# Editing a nanobody against a Streptomyces HIT domain-containing protein

Target, a HIT domain-containing protein from Streptomyces: MCANDYTSDDIGWGILLRRGEAANAYLWRQGQVRGYCVLIHRGAPHVAEPTDLPEADAAAYWRDTLALGRALTAFYEPVKMNYSTLGNVVPHLHSHVCPRYAGESDPAPGGPLPWEVLGGGRQDEAQLLADASALRVLLGDA

Starting nanobody, numbered sequentially along the chain: QVQLVESGGGLVQAGGSLRLSCAASGSLFRVSGRGWYRQAPGKQRELVAAIFRDGKLAYADSVKGRFTLSRDNAKNTVYLQMNSLKPEDTAVYYCNVFKSDGYWGQGTQVTVSS

All structures and binding effects reported here are computed; none are measured.

## Round 1

The F98→Q/S100→N variant is predicted to bind far less tightly than the parent sequence, meaning the best design so far. In the binder's CDR3, F98 packs against target F75 and A134, while S100 lies against target Y101 and hydrogen-bonds through its backbone to target R34 and Y76. The variant has no reliable pose. Polar glutamine may suit the nonpolar patch poorly.

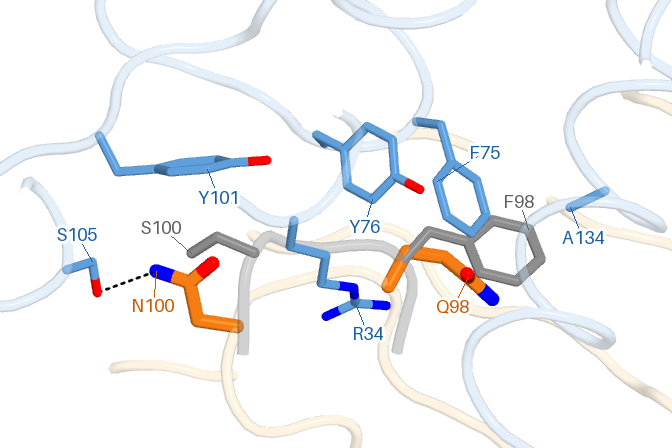
F98→Q/S100→N near target R34, F75, Y76 and A134, with old side chains gray, new ones orange and target residues blue. The close-ups each come from a single predicted structure, whose polar contacts are dashed; the text goes by what most predictions agree on, which may be fewer bonds.

## Round 2

If S100→T/G102→S were made in CDR3, predicted binding would be about the same. T100 keeps the backbone bond to target R34 but loses target Y76 and Y101. S102 hydrogen-bonds to target Q127, which glycine only grazed. These changes may offset each other, and the parent sequence stays.

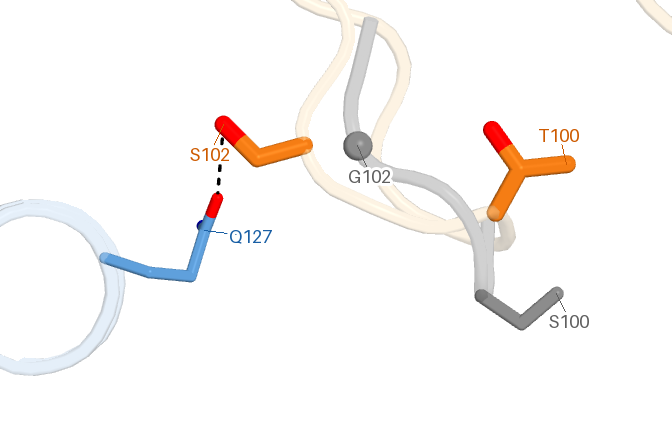
S100→T/G102→S near target Q127, with the old binder overlaid on the new pose.

## Round 3

Should S32→V/S100→N be made, modelled recognition continues essentially unaltered, so the parent sequence is kept. Valine in CDR1 lacks the hydroxyl that bonded to target E77 and finds no stable contact. The pose shifts, and the N100 backbone bonds to target R34 and Q127. Tolerance of N100 here points to F98→Q as the likelier problem in round 1.

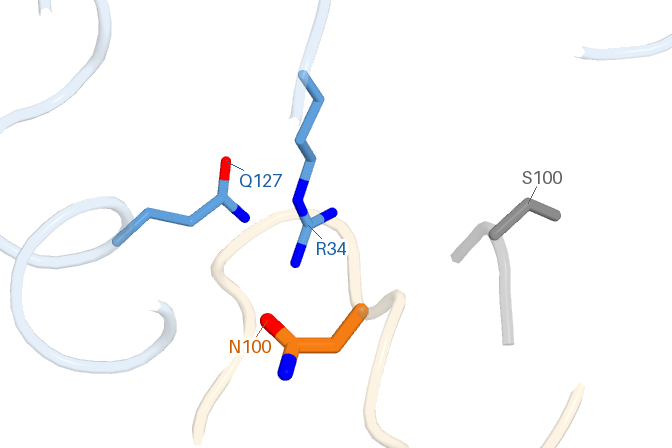
S100→N near target R34 and Q127, with the old binder overlaid on the new pose.

## Round 4

Applied to CDR3, D101→N/G102→D is predicted to benefit binding, and both edits are carried forward. Binder D101 only brushed target R34 and S105, whereas neutral N101 packs against target R34 and Q127. D102, replacing a marginal glycine, has no steady partner. In the shifted pose, the backbones of binder G33 and L47 bond to target E77 and S133. The gain may reflect this reseating as much as either side chain.

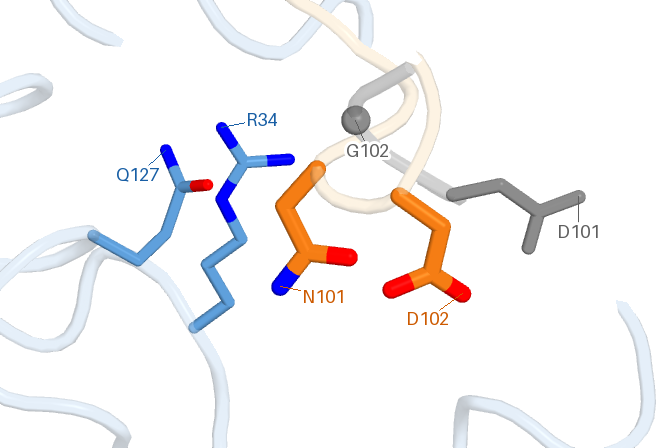
D101→N/G102→D near target R34 and Q127, with the old binder overlaid on the new pose.

## Round 5

On this prediction, S32→Y/G33→T makes binding much weaker and is discarded. In CDR1, S32 grazed target E77 and the G33 backbone bonded to it; neither replacement holds a contact. Binder F98 also leaves target F75, and both F98 and K99 lose backbone bonds to target R34. The added bulk may disturb the seating of the neighboring CDR3.

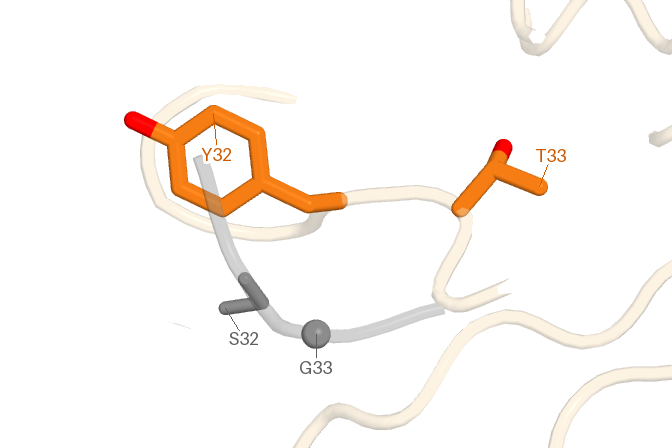
S32→Y/G33→T, with the old binder overlaid on the new pose and no target residue close enough to draw.

## Round 6

With Y59→G/N101→V, predicted affinity falls sharply, and the edits are dropped. Y59 in CDR2 only skimmed target V137, while N101 packed against target R34 and Q127. No dependable pose emerges. Valine may be a poor match for those polar neighbors, or glycine may loosen the binder's own structure.

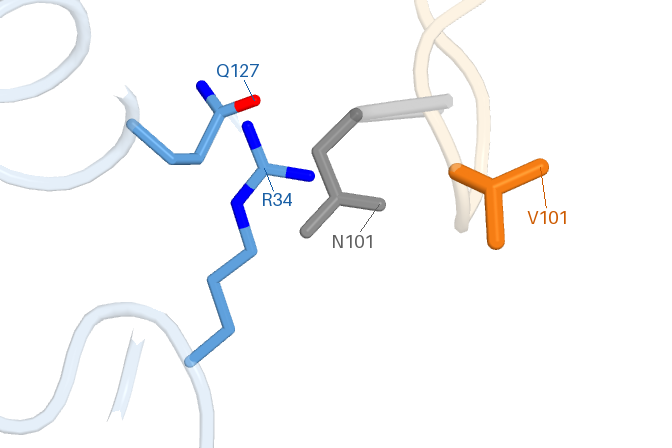
N101→V near target R34 and Q127.

## Round 7

The S32→W/R53→K variant is predicted to bind far less tightly than the parent sequence, which stays. S32 was at the margin of target E77, while R53 in CDR2 packed against it and formed a salt bridge. The variant cannot be placed confidently. Lysine keeps the charge but lacks arginine's broad bonding group, and tryptophan may crowd CDR1.

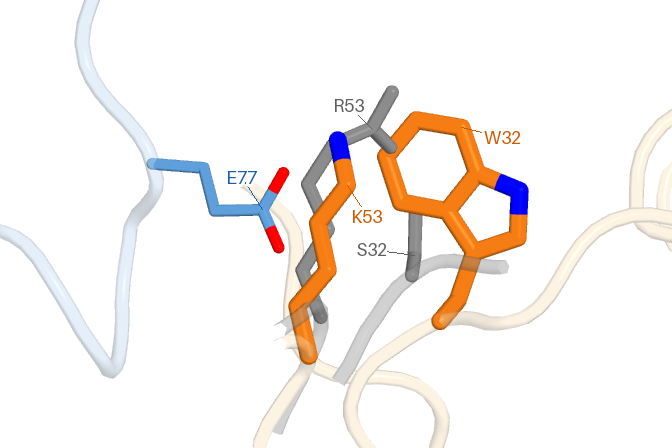
S32→W/R53→K near target E77.

## Round 8

If F52→M/Y59→E/S100→A were made, predicted binding would be severely compromised, so none is kept. F52 in CDR2 covered target A74, F75 and L138, while Y59 and S100 only brushed target V137 and R34, respectively. No reliable pose results. Flexible methionine may fit the nonpolar patch poorly, or glutamate may be unwelcome beside it.

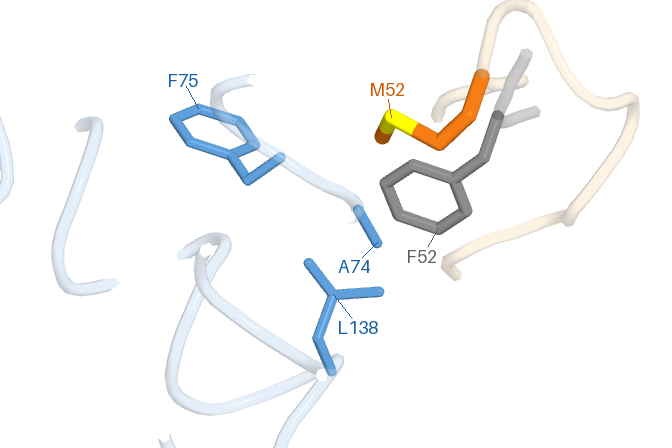
F52→M near target A74, F75 and L138.

## Round 9

Should S32→T/N101→R be made, modelled recognition deteriorates greatly, and the parent sequence stands. S32 had little contact with target E77, whereas N101 rested on target R34 and Q127. The new pose is too uncertain to read, but an arginine beside target R34 could introduce charge repulsion.

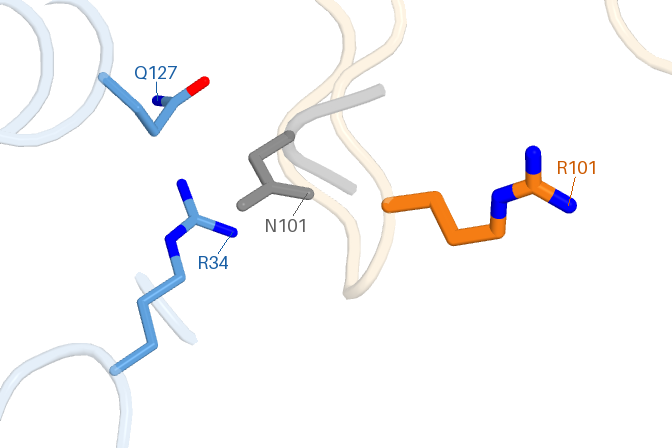
N101→R near target R34 and Q127, with the variant overlaid on the earlier pose.

## Round 10

Applied together, G33→P/K99→G/S100→R are predicted to benefit binding, and all three are carried forward. P33 packs against target E77 in place of glycine's backbone bond. In CDR3, K99 bonded through its backbone to target R34, while G99 pairs with the backbone of target F75. R100 packs against target E77 and makes a backbone bond to it, where serine only grazed target R34. Binder D102 gains a salt bridge to target R34.

Proline may steady CDR1 while glycine lets CDR3 settle against the target backbone, although no edit is tested alone.

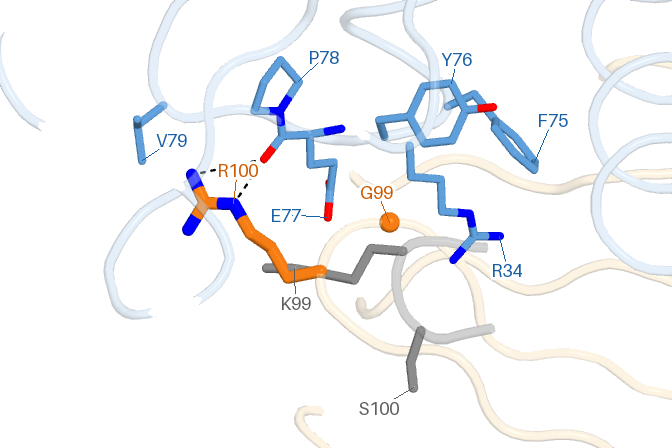
K99→G/S100→R near target R34, F75, Y76 and E77.

## Round 11

On this prediction, F52→L/D102→G makes binding stronger, and the variant becomes the parent sequence. L52 preserves phenylalanine's packing on target A74 and L138 with a smaller nonpolar side chain. G102 gives up the salt bridge to target R34 and a hydrogen bond to target Q127. Binder R100, however, gains backbone pairing with target Y76 and packing on target S105. A better-seated CDR3 may outweigh the lost polar contacts.

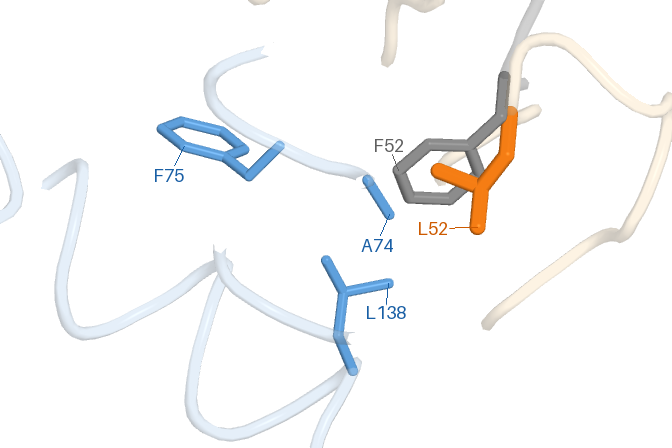
F52→L near target A74, F75 and L138.

## Round 12

With F98→M/R100→L/G102→L in CDR3, predicted affinity falls, and the edits are discarded. M98 still packs against target F75, and L102 reaches target Q127, where glycine only skimmed target R34. L100 retains arginine's contacts with target R34 and Y101 but loses the hydrogen bonds to target Y76 and S105. Framework Y37 of the binder also loses its bond to target A130. Extra nonpolar packing apparently does not replace these bonds.

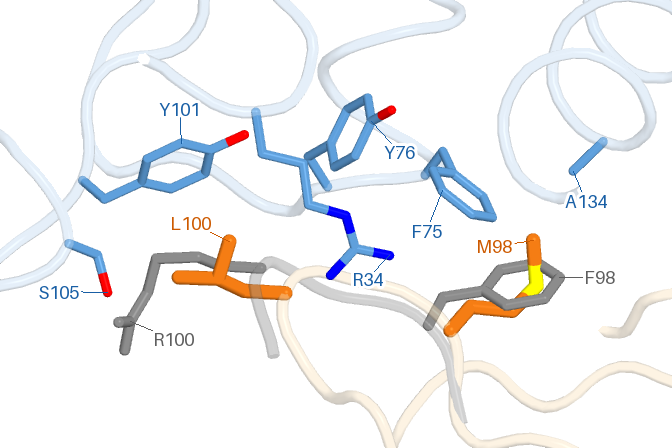
F98→M/R100→L near target R34, F75, Y76, Y101 and S105.

## Round 13

The P33→V/G102→Y variant is predicted to bind less tightly than the parent sequence, which is retained. V33 barely reaches target E77, against which proline packed. Unlike glycine, Y102 hydrogen-bonds to target R34 and D131 and packs on target Q127. Yet binder Y37, L52 and R100 lose contacts with target A130, A74 and Y76, respectively, suggesting that the local gains cost fit elsewhere.

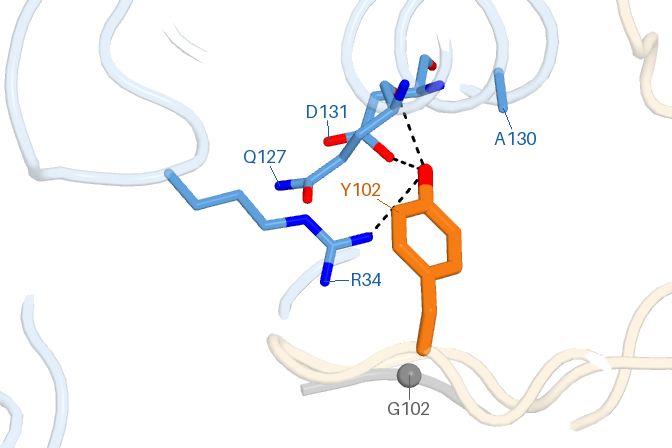
G102→Y near target R34, Q127, A130 and D131.

## Round 14

If R53→Y/N101→Q/G102→E were made, predicted binding would be badly compromised, so the edits are dropped. R53 formed a salt bridge with target E77, while N101 and G102 only grazed target R34. No trustworthy pose is found. Tyrosine cannot supply the positive charge, which is a plausible cause among the three changes.

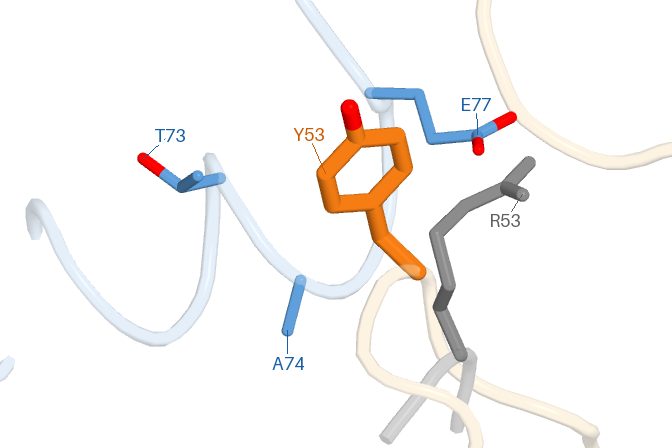
R53→Y near target T73, A74 and E77.

## Round 15

Should P33→F/L52→V be made, modelled recognition deteriorates greatly, and neither edit is kept. F33 trades proline's packing on target E77 for a backbone bond to it and packing on target F75. Shorter V52 keeps target A74 but no longer reaches target L138. Binder G99 and R100 lose their backbone pairing with target F75 and Y76, perhaps because the new ring displaces CDR3.

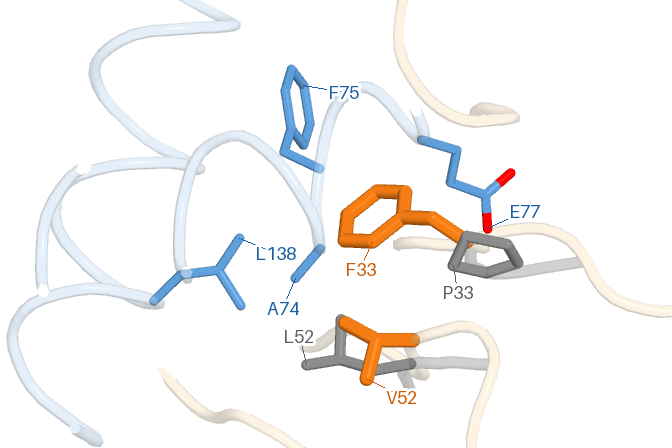
P33→F/L52→V near target A74, F75, E77 and L138.

## Round 16

Applied to this binder, P33→R/Y59→H/N101→S is predicted to be detrimental and is not adopted. R33 adds a salt bridge to the existing packing on target E77 and bonds to the backbone of target A74 and F75. H59 remains peripheral, like tyrosine, and S101 sits closer against target R34 and Q127 than asparagine did. Binder G99 loses its pairing with target F75, possibly through competition from R33, and binder Y37 loses its bond to target A130.

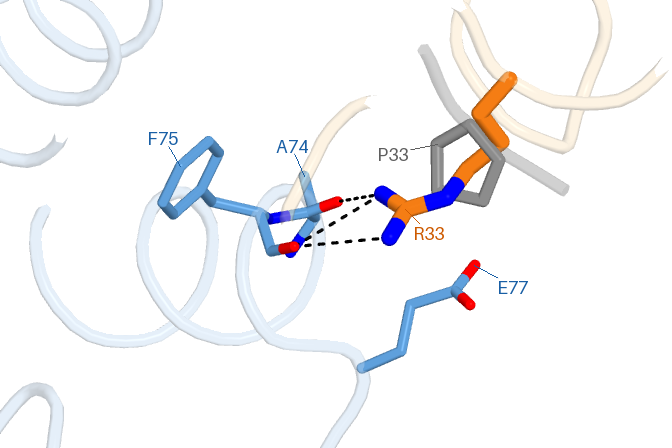
P33→R near target A74, F75 and E77.

## Round 17

On this prediction, G99→K/R100→K/N101→H makes binding much weaker, and the parent sequence stays. K99 keeps the backbone bond to target R34 but loses the pairing with target F75. K100 merely brushes target R34, giving up arginine's contacts with target Y76, Y101 and S105. H101 gains packing on target R34 and Q127, which seems insufficient to offset the lost CDR3 hydrogen bonds.

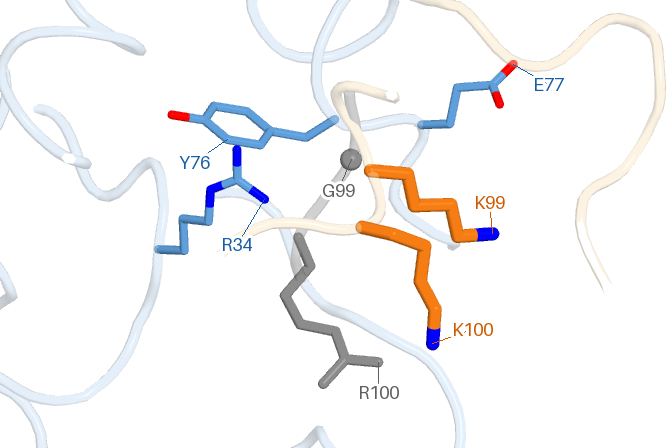
G99→K/R100→K near target R34, Y76 and E77, with the old binder overlaid on the new pose.

## Round 18

With R100→H/G102→S, predicted affinity holds about level, and the parent sequence is kept. H100 reproduces arginine's hydrogen bonds to target R34, Y76 and S105 and its packing on target Y101. S102, like glycine, only grazes target R34. Preserving this bonding pattern appears to matter more than a full positive charge at position 100.

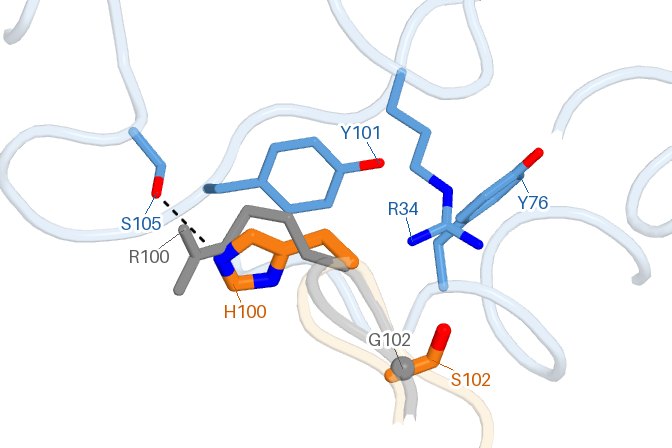
R100→H/G102→S near target R34, Y76, Y101 and S105.

## Final design

The best design comes from round 11. It carries G33→P/F52→L/K99→G/S100→R/D101→N, with position 102 back at glycine, and is predicted to bind far better than the starting nanobody, with a confidently modelled interface.

Final sequence: QVQLVESGGGLVQAGGSLRLSCAASGSLFRVSPRGWYRQAPGKQRELVAAILRDGKLAYADSVKGRFTLSRDNAKNTVYLQMNSLKPEDTAVYYCNVFGRNGYWGQGTQVTVSS

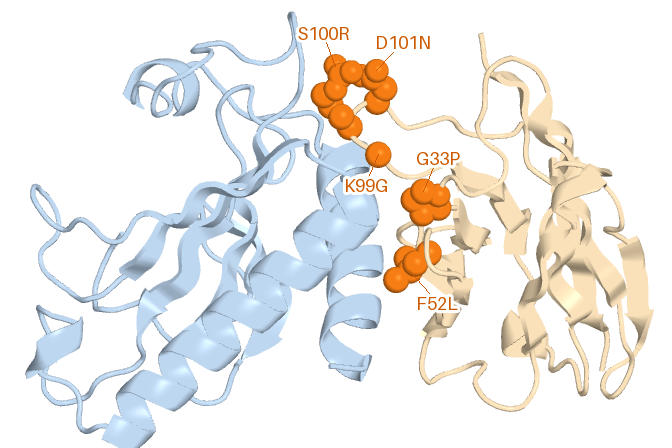
The final complex, with the target pale blue, the binder pale orange and side chains that differ from the start as orange spheres.

## What the predictions favor

Every round combines edits, so preferences at single positions are inferences. The predictions chiefly favor a CDR3 whose backbone pairs with target F75 and Y76 and bonds to target R34. Glycine suits binder position 99, and arginine or histidine suits position 100, bonding to target S105 and packing on target Y101. Asparagine at 101 and a small residue at 102 accompany this arrangement.

The target's helical surface favors nonpolar partners: binder F98 on target F75, and binder L52 on target A74 and L138. Target E77 is best served by a salt bridge from binder R53 and compact packing from binder P33. The unedited framework completes the interface, with Y37 and W104 on target A130, Q44 on target L129, L47 along target S133, A134 and V137, and K64 in a salt bridge with target D141.

The predictions argue against bulky residues at binder positions 32, 33 and 102, a polar residue at 98, replacing R53, and shortening L52. Above all, they disfavor new side-chain contacts that come at the expense of the CDR3 backbone pairing.